Interviewer: How does a small helical protein grip a site where exposed hydrophobic side chains lie among lysines and polar loops? The target is a DUF2845 domain-containing protein from Mucilaginibacter.

Target sequence: MKKYFFSTLMLLLVMASVASAQTKIDKYCQVLVGNNNYTLYLKKSSAKISFGDRKELFAPKDTTIFQQLKKVNSLTTETDVLNYMSQLGWSVVNIHAITNKWEVIYFKKEFDRSEFAQ

Starting 72-residue minibinder: SEETDRRLLSMITDPSVRAAAARIIAGVHAGDPGEVSRLLFGMSDDDNAFVVNILFQDDDLREFVAGVLINH

Computed backbone of the complex, before any changes:
Amino acid sequence: MKKYFFSTLMLLLVMASVASAQTKIDKYCQVLVGNNNYTLYLKKSSAKISFGDRKELFAPKDTTIFQQLKKVNSLTTETDVLNYMSQLGWSVVNIHAITNKWEVIYFKKEFDRSEFAQ
Amino acid sequence: SEETDRRLLSMITDPSVRAAAARIIAGVHAGDPGEVSRLLFGMSDDDNAFVVNILFQDDDLREFVAGVLINH
Repeated sequence: MKKYFFSTLMLLLVMASVASAQTKIDKYCQVLVGNNNYTLYLKKSSAKISFGDRKELFAPKDTTIFQQLKKVNSLTTETDVLNYMSQLGWSVVNIHAITNKWEVIYFKKEFDRSEFAQ
Repeated sequence: SEETDRRLLSMITDPSVRAAAARIIAGVHAGDPGEVSRLLFGMSDDDNAFVVNILFQDDDLREFVAGVLINH
């Protein structure tokens, strides 16, 4: 009697945990950042965010996320990019140097799957 | 535009760097990321940084060139 009650409760907790894990998805983006002084002299930010070429693979139902993330394009330093993206809940996954003057920072964030069309 | 392209190129005083930048701009207008990549990464890192930052003043050039850099 008590054994069946606890076993049923534990099964319900396991099923809820599995369902909850299946409702989450990681999404990724990249930010190009310049490691050079020319940004200060040319008055144009060197930072540029990318969501990839296949738009169906990054298709948030609430498109205001693009407006928020694209504000990173106005930032001029790596630290400002890191702090701004962290403020929006994005974590650094990797940093890849392209040359001594350019790098790409890979960011990820966990979303509810229902926030995306795919 | 041709006017924007001329203005950007006029900011480059070294003739060989300016010629490379002109070819990069032509590659962007032709929609040829392979040619743009070859030209950008065929330059010294300093010349690459200088040219890219000049091209970044134009939003369309910035979009294309940033994509080339990211995908390198």

Designer: It has to cover the greasy patches while giving polar groups partners. Binder helices 4 and 5 lie against the target's Leu32 and Trp102, with its Lys48 and Lys101 nearby. All structures and outcomes here are computed, not measured. Each design modifies the template, the best binder so far.

Interviewer: Do Met11 to Gln, Ser37 to Arg and Glu63 to Met hurt binding?

Designer: Yes, badly, in the prediction. No reliable complex emerges. Removing Glu63 from helix 5 sacrifices a salt bridge to target Lys48, which may matter, but the three replacements can't be separated.

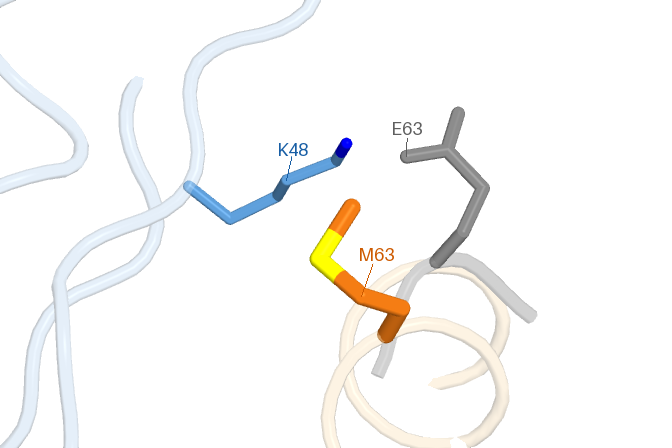
Glu63 to Met near Lys48, with the old side chain gray, the new one orange and target residues blue. These views use one predicted model apiece and draw its polar contacts as dashes; the description keeps to bonds found in a majority of the models.

Interviewer: Are Phe50 to Asp and Leu69 to Met favourable?

Designer: They are predicted to be neutral, so the template stays. Asp50 in helix 4 only grazes target Tyr38, where Phe50 rested, while Met69 in helix 5 covers target Leu32 and Trp102 as leucine does. One hydrogen bond appears elsewhere and others vanish.

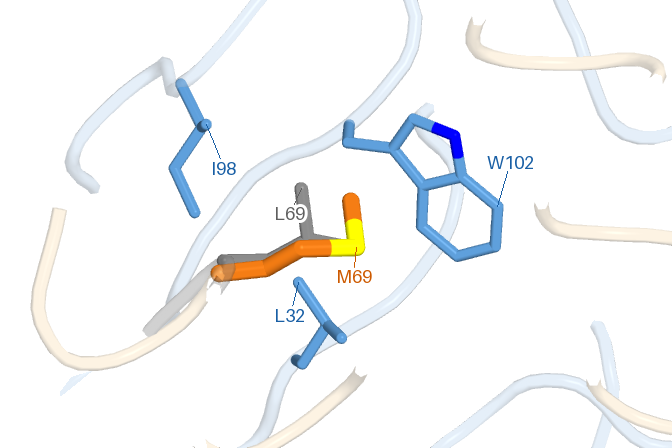
Leu69 to Met beside target Leu32, Ile98 and Trp102.

Interviewer: Verdict on Phe50 to Asp and Leu69 to Met with Arg62 to Asp?

Designer: Beneficial, by prediction, and all three enter the template. Arg62 in helix 5 bonds to target backbone but puts positive charge near target Lys44. Asp62 instead forms a salt bridge with target Lys48. Since the other two replacements are neutral as a pair, the charge reversal probably supplies the gain.

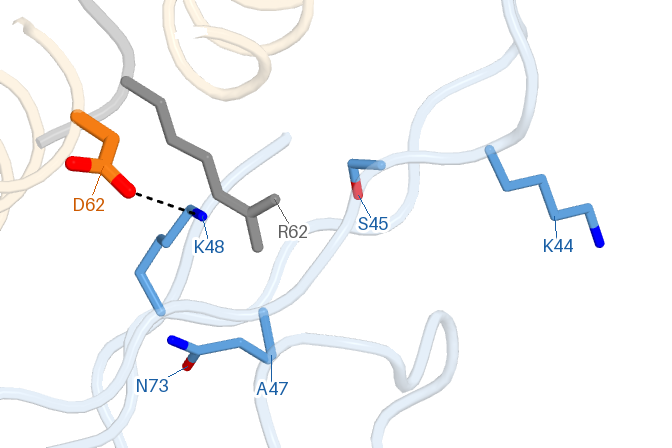
Arg62 to Asp near target Lys44 and Lys48.

Interviewer: What would you expect from Asp50 to Leu and Val52 to Leu?

Designer: Expect much weaker binding. Leu50 skims the target's loop much as Asp50 does, and Leu52 in helix 4 still meets target Trp102. The contacts don't explain the drop.

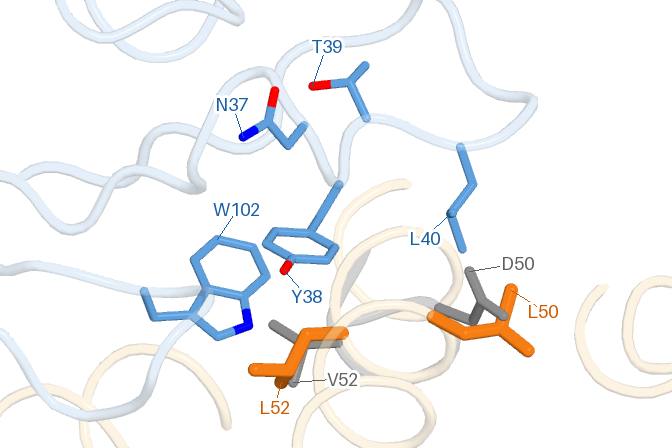
Asp50 to Leu and Val52 to Leu, with target Thr39, Leu40 and Trp102.

Interviewer: Do Met11 to Gln, Asn48 to Gln and Met69 to Leu hurt?

Designer: Yes, predicted binding falls sharply, with no dependable placement of the binder. In the template, Asn48 in helix 4 hydrogen-bonds to target Trp102. A longer amide might misalign that bond, though the other replacements could contribute.

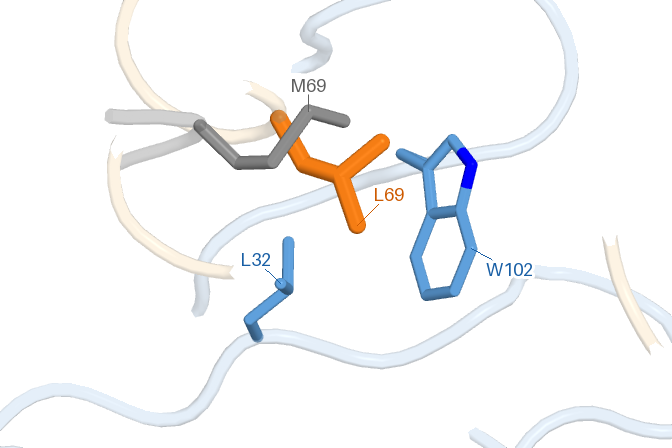
Met69 to Leu beside target Leu32 and Trp102.

Interviewer: Are Asn53 to Glu and Asp59 to Ser favourable?

Designer: Yes, strongly favourable in the model, and both join the template. Asn53 in helix 4 simply rests on target Ser45 and Trp102. Glu53 keeps those contacts, reaches target Thr39, and hydrogen-bonds to target Asn36 and to both the side chain and backbone of Ser46. Loop position 59 has no stable contact before or after, so I infer that the glutamate matters more, although it isn't isolated.

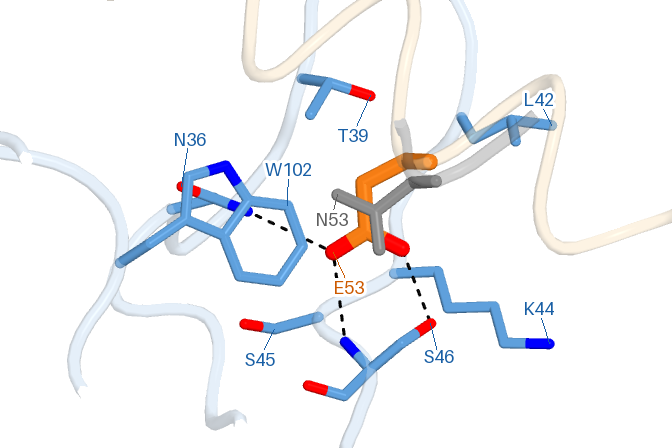
Asn53 to Glu among target Asn36, Thr39, Ser45, Ser46 and Trp102.

Interviewer: Verdict on Thr13 to Ser, Gly42 to Ser and Glu53 to Val?

Designer: Highly detrimental, as modelled. Val53 retains only the contact with target Trp102, having no side-chain group for hydrogen bonding. The binder's loop also loses the backbone bond from position 13 to target Tyr41. Position 42 stays clear of the target.

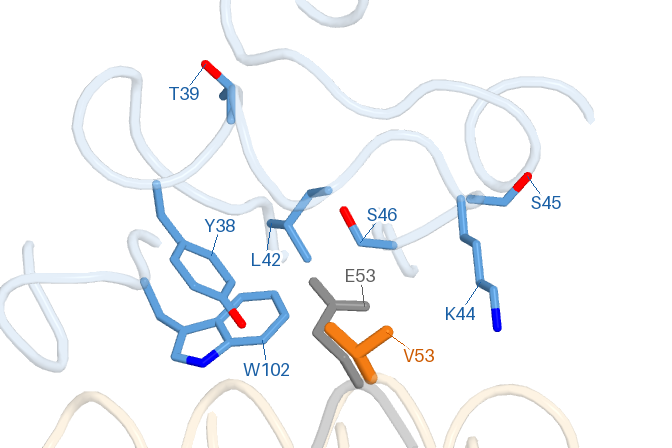
Glu53 to Val near target Thr39, Ser46 and Trp102.

Interviewer: What would you expect from Met11 to Gln, Asn48 to Gln and Asp50 to Phe?

Designer: Expect a large loss of binding. Gln11 in helix 1 leaves target Leu42, and Gln48 drops the bond to target Trp102. Phe50 touches target Tyr41 but cannot make the bond that Asp50 now has to the backbone of target Leu40. Any of these losses could matter.

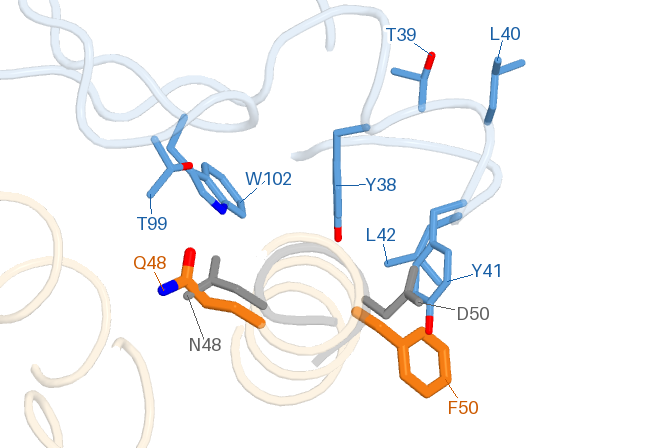
Asp50 to Phe and Asn48 to Gln, with target Leu40, Tyr41 and Trp102.

Interviewer: Do Glu53 to Asn and Asp62 to Arg hurt?

Designer: Yes, the predicted harm is large. Asn53 merely brushes the target's loop, and Arg62 trades the salt bridge to target Lys48 for backbone bonds. Binder Glu63 pairs with that lysine instead, apparently without making up the loss.

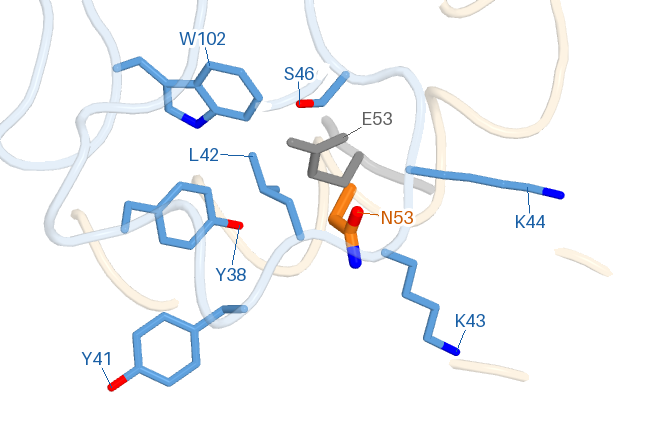
Glu53 to Asn near target Tyr38, Leu42, Lys43 and Ser46.

Interviewer: Are Thr13 to Ser, Glu53 to Gln and Ile54 to Val favourable?

Designer: No, they are computed to be very unfavourable. Gln53 has glutamate's length, yet loses the bonds to target Asn36 and Ser46, suggesting that the carboxylate matters. The smaller Val54 in helix 4 leaves target Leu42, and both it and Ser13 only graze target Tyr41.

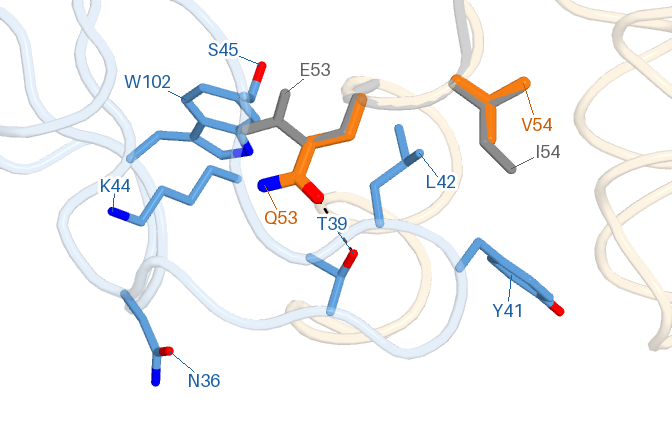
Glu53 to Gln and Ile54 to Val, with target Asn36, Tyr41 and Leu42.

Interviewer: Verdict on Val52 to Glu and Met69 to Leu?

Designer: Severely detrimental in the prediction, which gives no trustworthy complex. Val52 lies against target Trp102, and burying a charge there is probably costly. Leucine at 69 covers the same patch as methionine in earlier models, making it the lesser suspect.

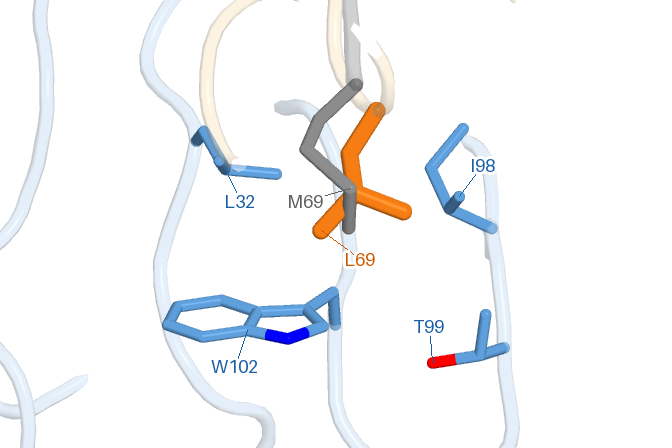
Met69 to Leu near target Leu32, Ile98, Thr99 and Trp102.

Interviewer: What would you expect from Val52 to Phe and Asp62 to Ser?

Designer: Expect far weaker binding, with no convincing bound arrangement. Phenylalanine may be too bulky against target Trp102, and serine lacks the charge to pair with target Lys48.

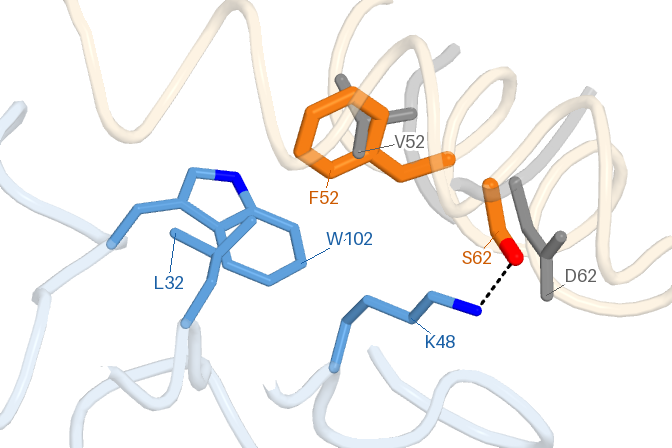
Val52 to Phe and Asp62 to Ser, with target Leu32, Lys48 and Trp102.

Interviewer: Do Ile12 to Met, Gln57 to Lys and His72 to Ile hurt?

Designer: Yes, heavily, according to the model. Met12 and Lys57 lose their predecessors' hold on target Tyr41 and Leu42, respectively, while the terminal Ile72 keeps histidine's contact with target Ile98. Binder Asp50 and Glu53 gain salt bridges to target Lys43, but these don't seem to compensate.

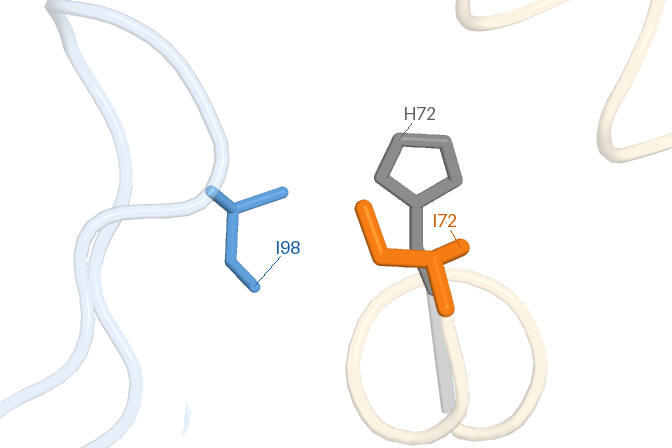
His72 to Ile beside target Ile98.

Interviewer: Are Glu53 to Gln and Met69 to Leu favourable?

Designer: No, the prediction is strongly unfavourable. Leu69 preserves the contacts with target Leu32 and Trp102, whereas Gln53 bonds to target Thr39 instead of Asn36 and Ser46. That points toward position 53, without proving it.

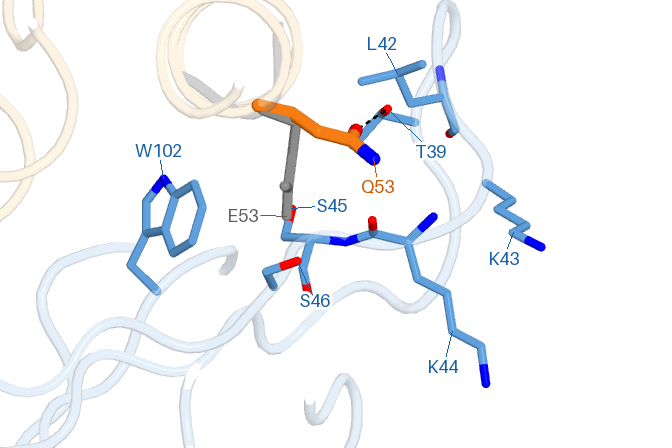
Glu53 to Gln near target Thr39, Ser45 and Ser46.

Interviewer: Verdict on Asp45 to Ser and Ile70 to Val?

Designer: Very detrimental, as computed. Asp45 in helix 4 rests on target Thr99 and bonds to both the side chain and backbone of target Asn100. Ser45 keeps only the side-chain bond. Val70 in helix 5 still touches target Leu32 and adds Val104, so the weakened polar anchor is the likelier cause.

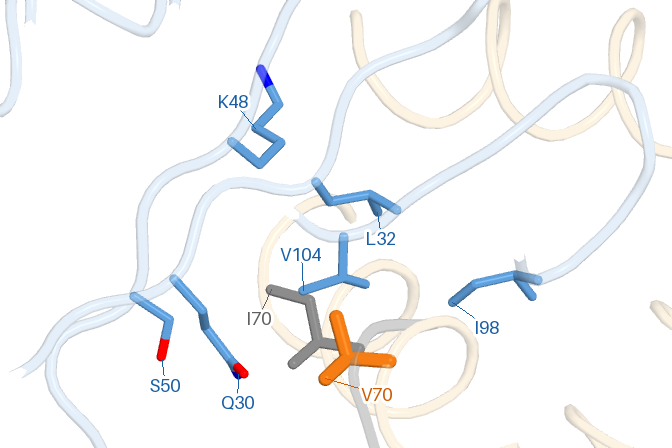
Ile70 to Val beside target Leu32 and Val104.

Interviewer: What would you expect from Glu53 to Asn and Met69 to Leu?

Designer: Expect a steep fall in binding. Leu69 again keeps its contacts. The shorter, neutral Asn53 bonds to target Asn36 but not Ser46, and binder Asp45 loses its bonds to target Asn100, hinting that the disturbance spreads along the helix.

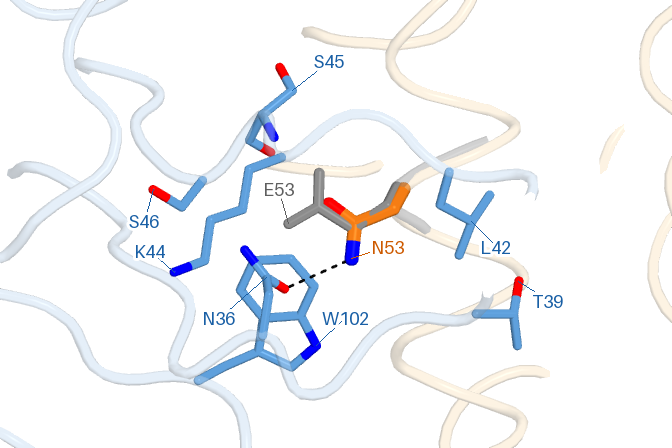
Glu53 to Asn near target Asn36 and Ser46.

Interviewer: Do Asp45 to Gln, Ile54 to His and Met69 to Tyr hurt?

Designer: Yes, greatly, in the prediction, and the binder finds no reliable position. The replacements alter the anchor to target Asn100 and put more polar rings against two hydrophobic patches, so the cause is unresolved.

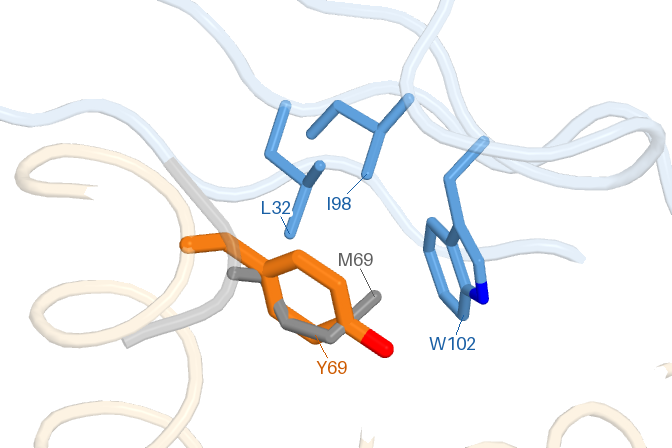
Met69 to Tyr, laid onto the earlier design's pose, beside target Leu32, Ile98 and Trp102.

Interviewer: Are Ile12 to Ala and Asp45 to Ala favourable?

Designer: No, they are predicted to weaken binding greatly. Ala12 no longer reaches target Tyr41. Ala45 touches target Lys101, but a methyl group cannot replace the hydrogen bonds to target Asn100.

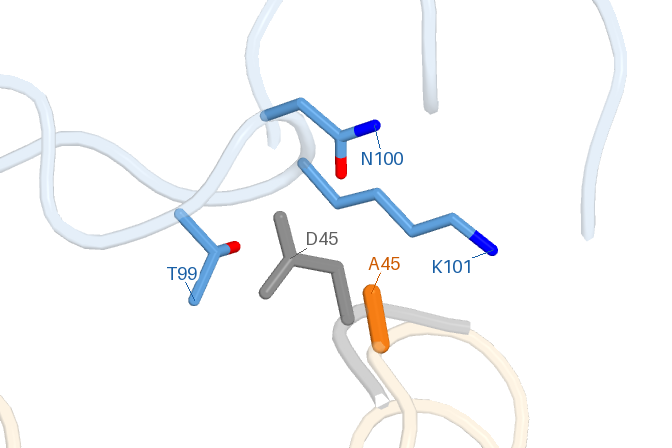
Asp45 to Ala beside target Thr99, Asn100 and Lys101.

Interviewer: Which design comes out best?

Designer: The template carrying Phe50 to Asp, Asn53 to Glu, Asp59 to Ser, Arg62 to Asp and Leu69 to Met. Its modelled interface is confident, and its predicted binding is far better than the starting design's.

Final sequence: SEETDRRLLSMITDPSVRAAAARIIAGVHAGDPGEVSRLLFGMSDDDNADVVEILFQDSDLDEFVAGVMINH

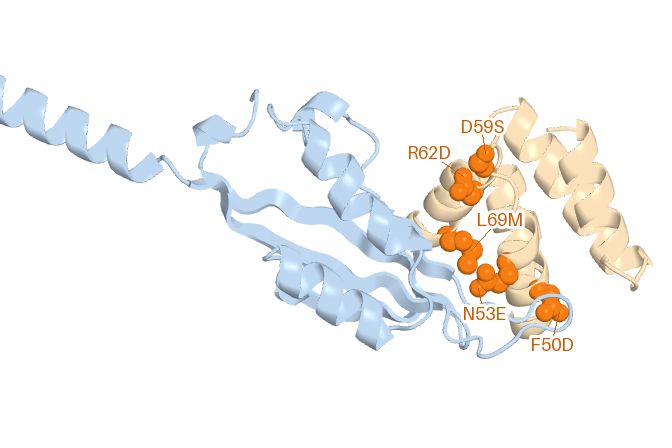
The final complex, target pale blue and binder pale orange, with side chains that differ from the start as orange spheres.

Interviewer: What does this target want from a binder?

Designer: The predictions favour a hydrophobic centre ringed by well-placed polar groups. Binder Val52, Phe56, Met69 and Ile70 cover the target's Leu32 and Trp102 patch, with Asn48 bonding to the tryptophan. Binder Met11, Ile12 and Ile54 hold the target's Tyr41 and Leu42.

Around them, the models favour carboxylates: binder Glu53 for target Asn36 and Ser46, Asp62 for Lys48, Asp45 for Asn100, Asp46 for Lys101, and Asp50 for the Leu40 backbone.

They argue against positive charge at binder position 62, neutral substitutes at 45 or 53, extra bulk or charge at 52, and trimming the side chains that hold the target's loop. Most of these warnings come from combined replacements, and the evidence is cleanest for Asp62.